# Shaping an antibody against a FabA-like domain

The target is a FabA-like domain-containing protein from Rhodanobacteraceae: MSESADTAAFVHALRFDAGHPSFAGHFPGRPIVAGVLLLEAAAQALHAWRGLSVRQVVDAKFLAPLLPDEDAELTLMAVDERRFRFTVRRGDATLLRGTLEASA

The starting binder is an antibody Fv: VH: EVQLVESGGGLVQPGGSLRLSCAASGFTLEDGAMSWVRQAPGKGLEWVSVILRLGIPFYADSVKGRFTISRHNSKNTLYLQMNSLRAEDTAVYYCARITGFDSVWGQGTTVTVSS VL: DIVMTQSPSFLSASVGDRVTITCRASQGINKEGLAWYQQKPGKAPKLLIYAASSLQSGVPSRFSGSGSGTEFTLTISSLQPEDFATYYCQQSMFFVISTFGQGTKLEIK

Modelled complex:
């Protein structure tokens, strides 16, 4: 008995602690989580959820930054068998939204 | 020494194709995202494409469907395959690591699309 | 998409002058993602300022940045002959929806 086909969404907690290797030597004093790391997190979440690899990012809008040690929530939603909408939220604020295209 | 060196630019007719290469030394390309940025004559800098650490590409709308970014990890080389070239693609093309925390640029390679 | 607009497009000044270049974003941006670049003829861009106000290592202290929201400035406190170049702002946090500003060409008399 799986979690159902009518639940076409996946929710994943997201956090980059201040000691994350991507921050060393970069933006000293005011680190931010680079937008490319959020895109990679979305791709990794799709793989964890559906076993799919991402062929490309179809679109992405970055609305606000994520800072180290902030708690965020990544949501994936199937549009069809190959396209997946994602959002990254901090509480009620949307930080990033976009679309991934899965590999065949 | 950290270095990026582009090559493969040249003169090409509209509708033609070119493949640009970017050889990296002093660091590993696959440890982070890599970008192509172009600059038309007398104009500003324009982002073209990025390939994420995981090999996932993302493109500017102006080149989507025509350009393909790729990476050969064992050669430590980034590529840009440019198809269906247009006059407005005429520019100096830079490869760069500028996402997040880095600012490393190549010297640029010139692409001229003209009849 | 966020559009970055610089002013002035061209600026002519003398050695020793104080120079200010402005970058306006079409909507509010987080200053941690705002960068300034210097580009000399025939060369790749060089990062000067990151996070709107933080000086990149090796950049002379006569360069400074400020601003938040939609308006950011780059200031050169005492212009030197080697500072003739084109200057660009860039919204670095939005790598896929932001572009560089159109540039400000600084000519030294």
């Amino acid at each position: 008995m799986s979690e159902s086909a009518d639940t076409a969404a996946f929710v994943h907690a997201l956090r980059f602690d201040a000691g994350h290797p991507s921050f060393a030597g970069h933006f000293p004093g005011r680190p931010i989580v680079a937008g490319v790391l959020l895109l990679e997190a979305a791709a990794q979440a799709l793989h964890a959820w559906r076993g799919l690899s991402v062929r490309q990012v179809v679109d992405a809008k970055f609305l606000a930054p994520l800072l180290p040690d902030e708690d965020a929530e990544l949501t994936l939603m199937a549009v069809d068998e190959r396209r997946f909408r994602f959002t990254v939220r901090r509480g009620d604020a949307t930080l990033l939204r976009g679309t991934l295209e899965a590999s065949a | 020494e950290v270095q990026l060196v582009e090559s493969g630019g040249g003169l090409v007719q509209p509708g033609g194709s070119l493949r640009l290469s970017c050889a990296a030394s002093g660091f590993t390309l696959e440890d982070g995202a890599m970008s192509w940025v172009r600059q038309a004559p007398g104009k500003g800098l324009e982002w073209v494409s990025v390939i994420l650490r995981l090999g996932i590409p993302f493109y500017a709308d102006s080149v989507k469907g025509r350009f393909t970014i790729s990476r050969h990890n064992s050669k430590n080389t980034l590529y840009l395959q440019m198809n269906s070239l247009r006059a407005e693609d005429t520019a100096v093309y830079y490869c760069a690591r500028i996402t997040g925390f880095d600012s490393v640029w190549g010297q640029g390679t010139t692409v001229t699309v003209s009849s | 998409d966020i559009v970055m607009t610089q002013s002035p497009s061209f600026l002519s000044a003398s050695v020793g002058d104080r120079v200010t270049i402005t970058c306006r974003a079409s909507q509010g941006i987080n200053k941690e993602g705002l960068a300034w670049y210097q580009q000399k003829p025939g060369k790749a861009p060089k990062l000067l300022i990151y996070a709107a106000s933080s000086l990149q290592s090796g950049v002379p202290s006569r360069f400074s940045g400020s601003g938040s929201g939609t308006e950011f400035t780059l200031t050169i406190s005492s212009l030197q002959p080697e500072d003739f170049a084109t200057y660009y702002c860039q919204q670095s946090m939005f790598f896929v929806i932001s572009t560089f500003g159109q540039g400000t060409k600084l000519e030294i008399k």

The site spans a loop from G25 to I32, a helical stretch from G35 to Q44, and a strand from R55 to F62 that runs into a loop at A64 and P65. Target residues carry no prefix, while binder residues take H: or L: for the heavy or light chain, numbered sequentially along each.

All structures here are computed, and so is every verdict on binding; nothing is measured. Each candidate is built on the current lead, the best design so far, and compared with it.

## CDR-H3 and CDR-L3

The first candidate combines H:M34I, H:F101S and L:F95E. H:M34 has no steady target contact, H:F101 lies against S22, F23, H26 and F27 with a backbone hydrogen bond to H26, and L:F95 only grazes V36. This variant is predicted to bind more tightly than the start, and it becomes the current lead.

H:S101 forms a backbone-to-backbone hydrogen bond with G25 and touches P28, L:E95 hydrogen-bonds to H26, and H:I34 still makes no steady contact. Polar partners may suit this loop better than bulky rings, though the three mutations can't be credited separately.

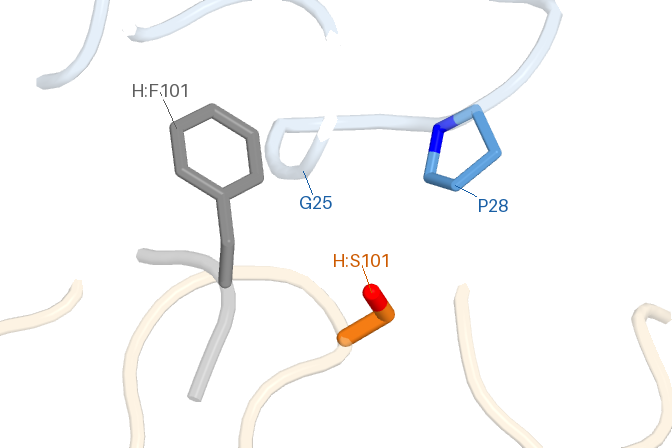
H:F101S beside target G25 and P28, with the old binder laid onto the new pose; in the close-ups, old side chains are gray, new ones orange and target residues blue. These views use one predicted model apiece and draw its polar contacts as dashes; the text goes by what most predictions agree on, which may be fewer bonds.

Next, the binder is altered by H:F58Y, L:F94Y and L:I97V. H:F58 rests on V57, D59 and A60, L:F94 sits against G35 and F62, and L:I97 has no steady contact. The predicted grip is about the same, so the lead stays.

H:Y58 adds a hydrogen bond to the A60 backbone. L:Y94 spreads onto I32, A64 and P65 and bonds to the backbones of G35 and A64, while L:V97 remains out of contact. The contacts don't explain why these additions bring no gain.

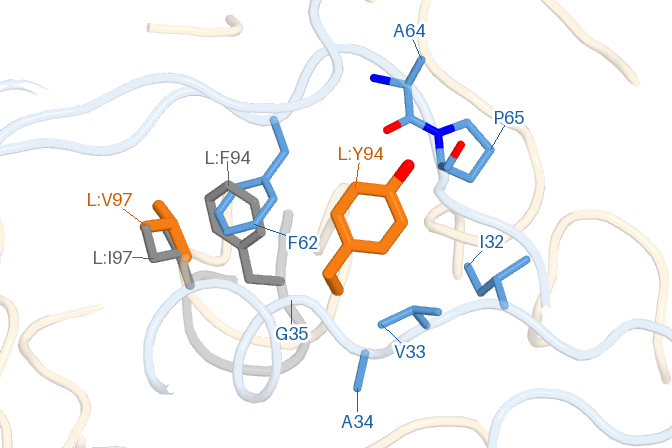
L:F94Y and L:I97V, with target I32 through G35, F62, A64 and P65.

## CDR-H2 and the region around CDR-L2

H:P57Y comes with L:A51L and L:S53E. H:P57 touches R55 and Q56 and pairs its backbone with V57. L:A51 makes a backbone hydrogen bond to R30, which L:S53 just brushes. Predicted affinity goes down.

H:Y57 keeps its neighbors but loses the V57 bond, L:L51 trades its hydrogen bond for packing on F27 and R30, and L:E53 hardly engages R30. H:L52, H:R53 and H:F58 each lose a contact too, suggesting that CDR-H2 sits less snugly.

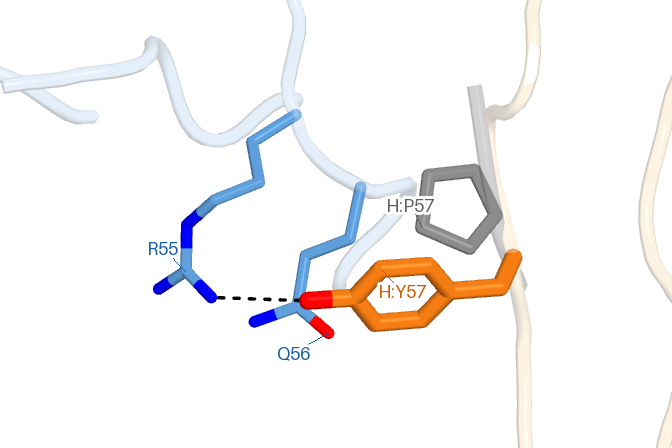
H:P57Y next to target R55 and Q56.

The following candidate pairs H:L54V with H:F58G. H:L54 leans on E40 and Q44 in the helix, and H:F58 covers the strand. In simulations of the complex, this variant is predicted to bind far less favorably than the lead.

No reliable pose emerges. Glycine removes the whole ring and makes the backbone more flexible, a plausible cause, although the shorter valine may contribute.

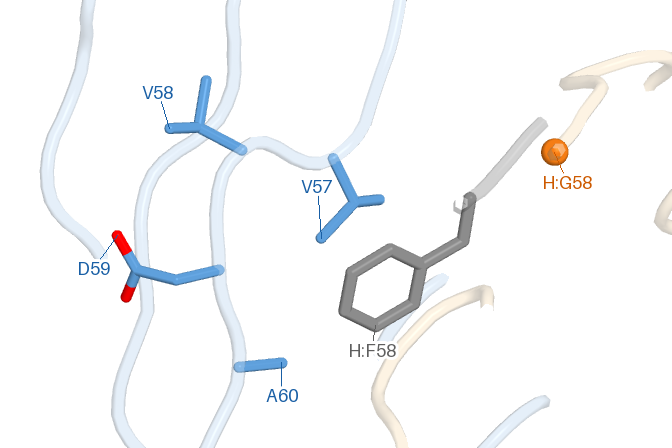
H:F58G with target V57 through A60.

Now take H:I56L, H:F58L and L:Y50V. H:I56 contacts V54 and Q56, H:F58 spans V57, D59 and A60, and framework residue L:Y50 touches P28. The variant is expected to bind much less tightly.

H:L56 and H:L58 both meet L39 and V57, but their contacts with Q56, D59 and A60 vanish. L:V50 has no steady partner, and H:S101 lets go of G25 and P28. A new salt bridge from L:E32 to R30 apparently can't offset losses on both strand and loop.

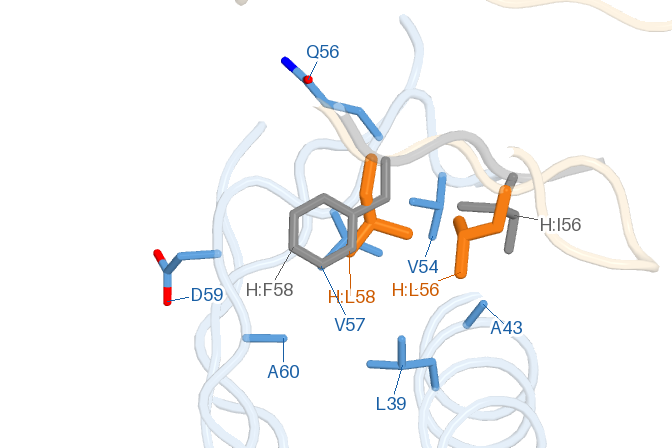
H:I56L and H:F58L among target L39, A43, V54, Q56, V57, D59 and A60.

Another candidate carries H:F58N, H:G100Y and L:Y50F. These replace the ring on the strand, a glycine that skims G25, H26 and F27, and the tyrosine on P28. Its predicted hold is greatly loosened.

The complex has no trustworthy pose. Asparagine offers little of phenylalanine's flat, nonpolar surface, and a tyrosine may not fit where glycine lay so near the loop.

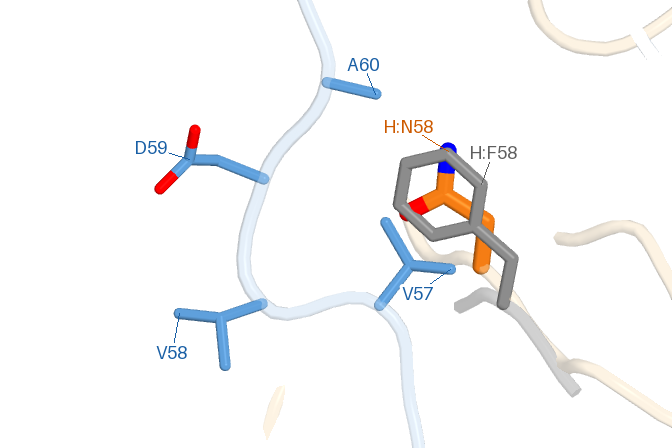
H:F58N with target V57 through A60.

H:L54K, H:S101G and L:Y50L change the residue on E40 and Q44 along with both residues touching P28. Computed affinity falls.

H:K54 touches E40 without forming a salt bridge and loses Q44. H:G101 keeps the G25 bond, which needs no side chain, but leaves P28, and L:L50 shifts to F27. L:E32 again bridges to R30, while L:A51 loses its bond there. Thinner packing on Q44 and P28 may account for the decline.

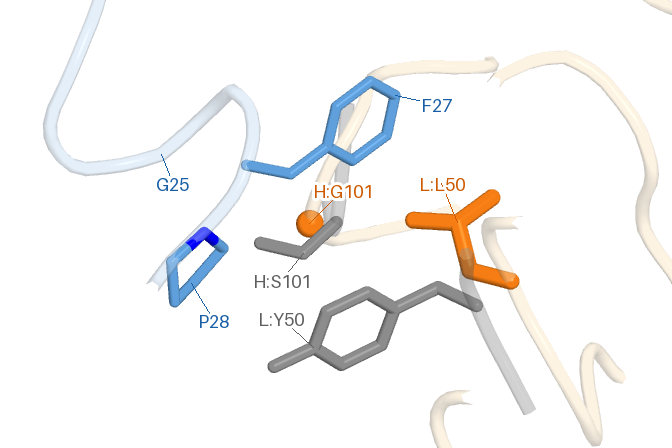
H:S101G and L:Y50L near target G25, F27 and P28.

H:L54V returns, this time with L:Y50R, again altering the contacts with E40, Q44 and P28. Modelled binding is far less favorable.

No dependable pose is found. An arginine here would bring positive charge to a loop that already holds R30, so repulsion is one possibility, but the valine's share is unknown.

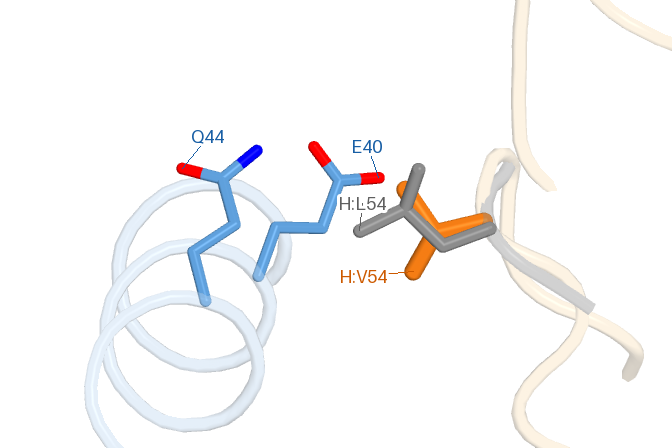
H:L54V beside target E40 and Q44.

## The strand and the patch around F62

The next candidate joins H:F58Y to L:N30Y. H:F58 lies along V57, D59 and A60, while L:N30 touches only P65. The variant is predicted to bind more tightly, and it takes over as the current lead.

H:Y58 keeps the ring's packing and bonds to the A60 backbone, and L:Y30 covers both A64 and P65. Elsewhere, H:S101 gains a second bond to G25, L:E32 forms its salt bridge with R30, and L:A51 swaps its R30 bond for contact with F27. Since H:F58Y also appeared in a neutral candidate, L:Y30 may be the difference, but neither is tested alone.

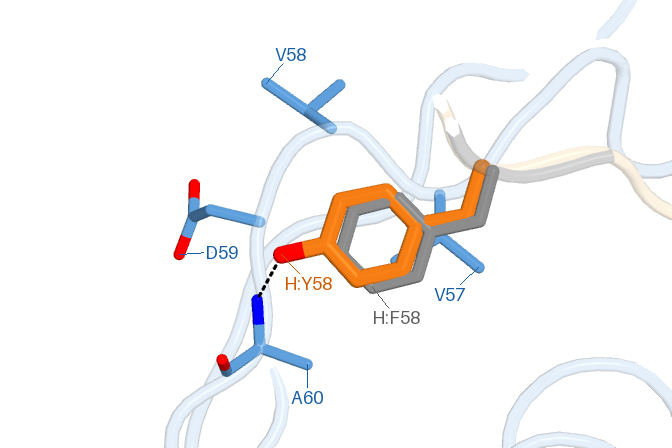
H:F58Y along target V57 through A60.

This lead is then altered by L:Y30L, L:M93Y and L:V96Q. L:Y30 covers A64 and P65, L:M93 touches F62, and L:V96 nestles among G35, V36, L39 and F62. The modelled grip weakens.

L:Y93 reaches I32, P65 and the L66 backbone as well as F62, but L:L30 loses A64 and L:Q96 has no steady contact. A longer, polar glutamine is probably a poor match for the greasy spot valine filled.

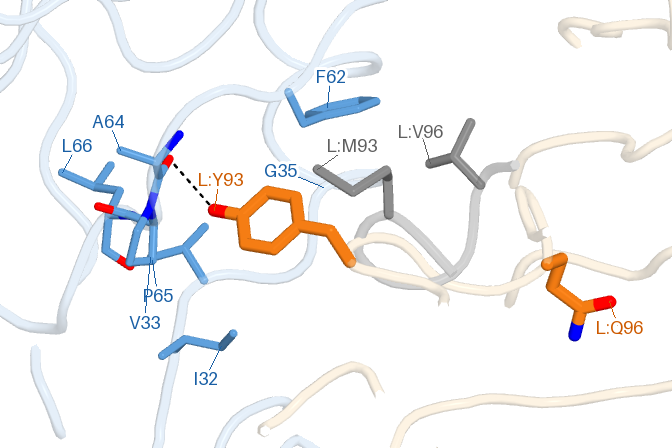
L:M93Y and L:V96Q, with target I32, V33, G35, F62 and A64 through L66.

Then come H:A33P, L:M93Q and L:F94Y. H:A33 grazes V36, and L:M93 meets F62. In this lead, L:F94 contacts I32, G35, F62 and P65 and pairs its backbone with G35. Predicted affinity drops.

H:P33 settles on V36, L:Q93 stays on F62, and L:Y94 keeps the G35 bond with less packing there. H:S101 loses its second bond to G25. These small shifts don't identify a cause.

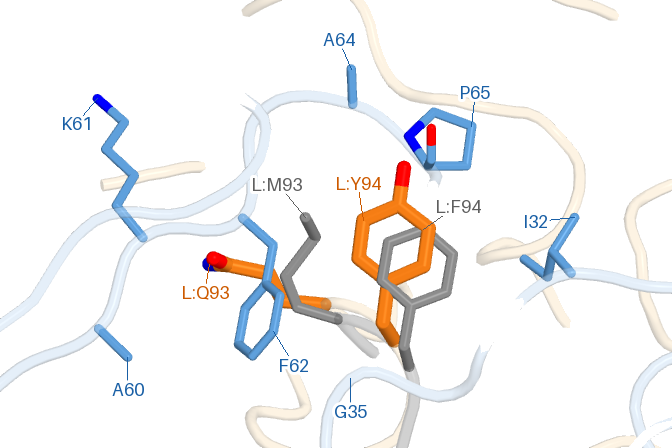
L:F94Y and L:M93Q, with target I32, G35, A60 through F62, A64 and P65.

L:Y30M, L:E95Y and L:I97L replace the tyrosine on A64 and P65, the glutamate on H26, and an isoleucine at the fringe of A60. The variant is predicted to bind less favorably than the lead.

Yet L:M30 stretches from F62 to P65, L:Y95 touches H26, F27 and I32, and L:L97 remains marginal. Broader contact doesn't explain the loss, though histidine may prefer an acidic neighbor.

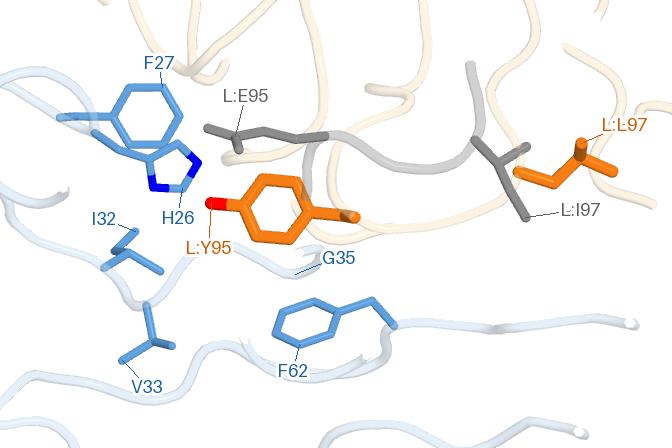
L:E95Y and L:I97L near target H26, F27, I32, V33, G35 and F62, with the old binder laid onto the new pose.

## The loop at F27 and R30

One candidate combines L:E32S and L:Y50F. L:E32 lies against F27, R30 and I32 and holds the salt bridge to R30, while L:Y50 now rests on F27. The pair is expected to bind less tightly.

L:F50 touches F27 and P28, and L:A51 regains its R30 bond, but L:S32 scarcely reaches the loop. Losing glutamate's charge and length is the likelier cause.

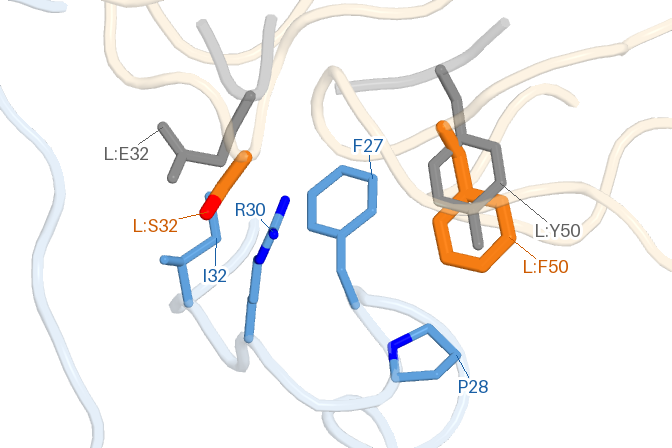
L:E32S and L:Y50F with target F27, P28, R30 and I32.

H:P57T, L:K31R and L:E32N change the proline paired with V57, a lysine close to the like-charged R30, and the glutamate bridging to it. The predicted grip loosens sharply.

H:T57 makes backbone bonds with R55 and V57 but loses proline's packing. L:N32 bonds to the R30 backbone without a salt bridge, so L:R31 may repel R30 unopposed. H:R53 and H:S101 also shed a hydrogen bond each.

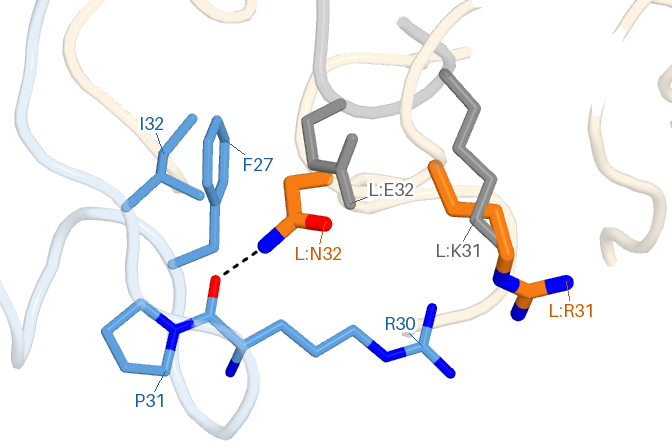
L:E32N and L:K31R near target F27 and R30 through I32.

Next are H:Y58F, L:Y50Q and L:M93R, at residues that contact the strand, F27 and F62 respectively. Computed affinity falls steeply.

H:F58 keeps its packing but can't bond to A60. L:Q50 loses steady contact, L:A51 leaves F27, and H:S101 drops a G25 bond. L:R93 stays on F62. The earlier lead also had H:F58, so the uncovered F27 and the charge beside F62 probably matter too.

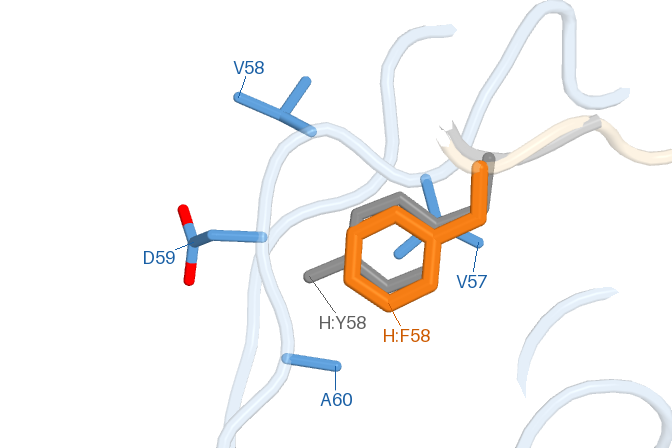
H:Y58F along target V57 through A60.

## The helix at V36 and E40

H:R53F arrives with L:M93Y. H:R53 holds E40 through packing, a backbone hydrogen bond and a salt bridge, and L:M93 touches F62. Modelled binding is less favorable.

H:F53 keeps the backbone bond and adds V36 and L37, H:L54 gains a backbone bond to E40, and L:Y93 touches only F62. The additions seem not to repay the lost salt bridge.

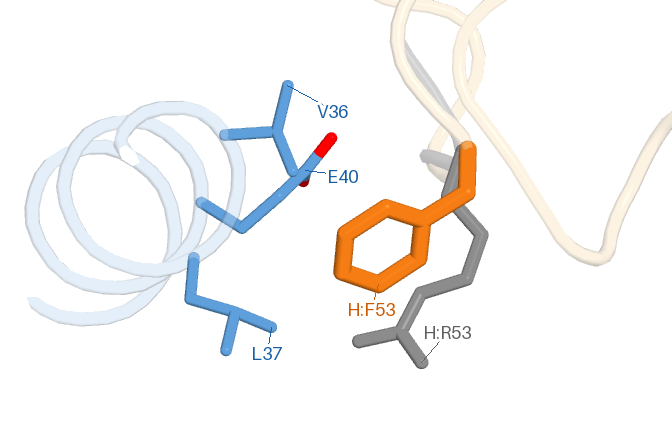
H:R53F with target V36, L37 and E40.

H:L52H and H:G100T replace a leucine on V36 and L39 and the glycine skimming G25 through F27. This variant is expected to bind far less tightly.

It yields no convincing pose. Histidine is polar for such a hydrophobic spot, and both candidates that enlarge H:G100 lose their pose, hinting at a lack of room.

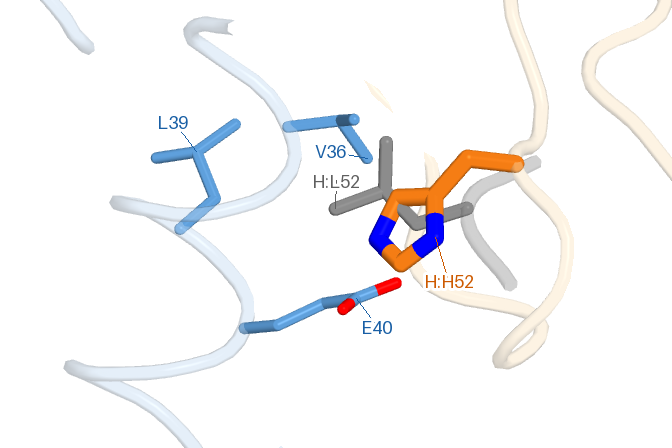
H:L52H with target V36, L39 and E40.

The binder is also altered by H:L54V, L:E32P and L:A51S, affecting the leucine on E40 and Q44, the glutamate paired with R30, and the alanine on F27. Its predicted hold slackens.

H:V54 reaches only E40, L:P32 loses I32 and the salt bridge, and L:S51 trades F27 for a backbone bond to R30. H:R53 loses its backbone bond to E40. These losses plausibly add up, but a pose survives, so H:L54V probably doesn't explain the earlier missing poses by itself.

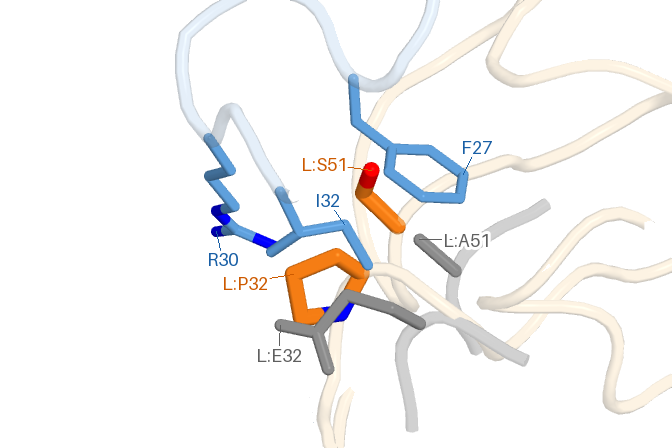
L:E32P and L:A51S near target F27, R30 and I32.

## What this target wants

The best design carries H:M34I, H:F58Y, H:F101S, L:N30Y and L:F95E. It has a confidently modelled interface and is predicted to bind far better than the start.

Its sequence is: VH: EVQLVESGGGLVQPGGSLRLSCAASGFTLEDGAISWVRQAPGKGLEWVSVILRLGIPYYADSVKGRFTISRHNSKNTLYLQMNSLRAEDTAVYYCARITGSDSVWGQGTTVTVSS VL: DIVMTQSPSFLSASVGDRVTITCRASQGIYKEGLAWYQQKPGKAPKLLIYAASSLQSGVPSRFSGSGSGTEFTLTISSLQPEDFATYYCQQSMFEVISTFGQGTKLEIK

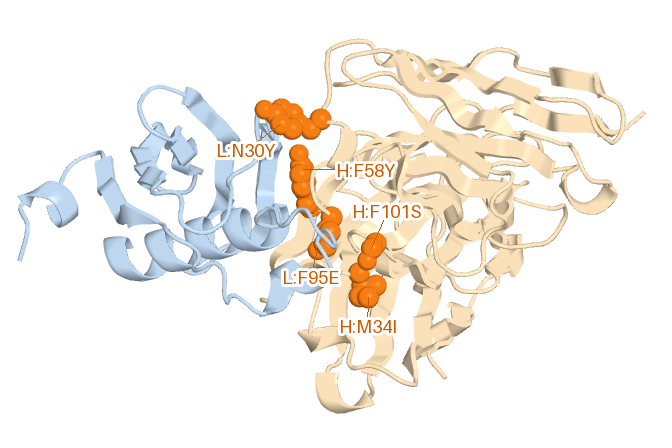
The whole final complex, with the target pale blue, the binder pale orange and side chains that differ from the start as orange spheres.

Because mutations come in groups, each position's preference is an inference. Along the strand, the predictions favor an aromatic at H:58, preferably tyrosine for its bond to A60, with H:I56 and H:P57 packed alongside. On the helix they favor H:R53 paired with E40, a leucine at H:54 that reaches Q44, and hydrophobic H:L52 and L:V96 against V36 and L39. Around F62 and P65, they favor L:M93 and the rings of L:F94 and L:Y30.

At the loop from G25 to I32, the predictions favor glycine at H:100, serine at H:101, glutamates at L:95 and L:32 facing H26 and R30, and L:Y50 on F27. They disfavor losing either salt bridge, adding positive charge near R30, putting polar side chains on the hydrophobic patches, and stripping the ring from H:58.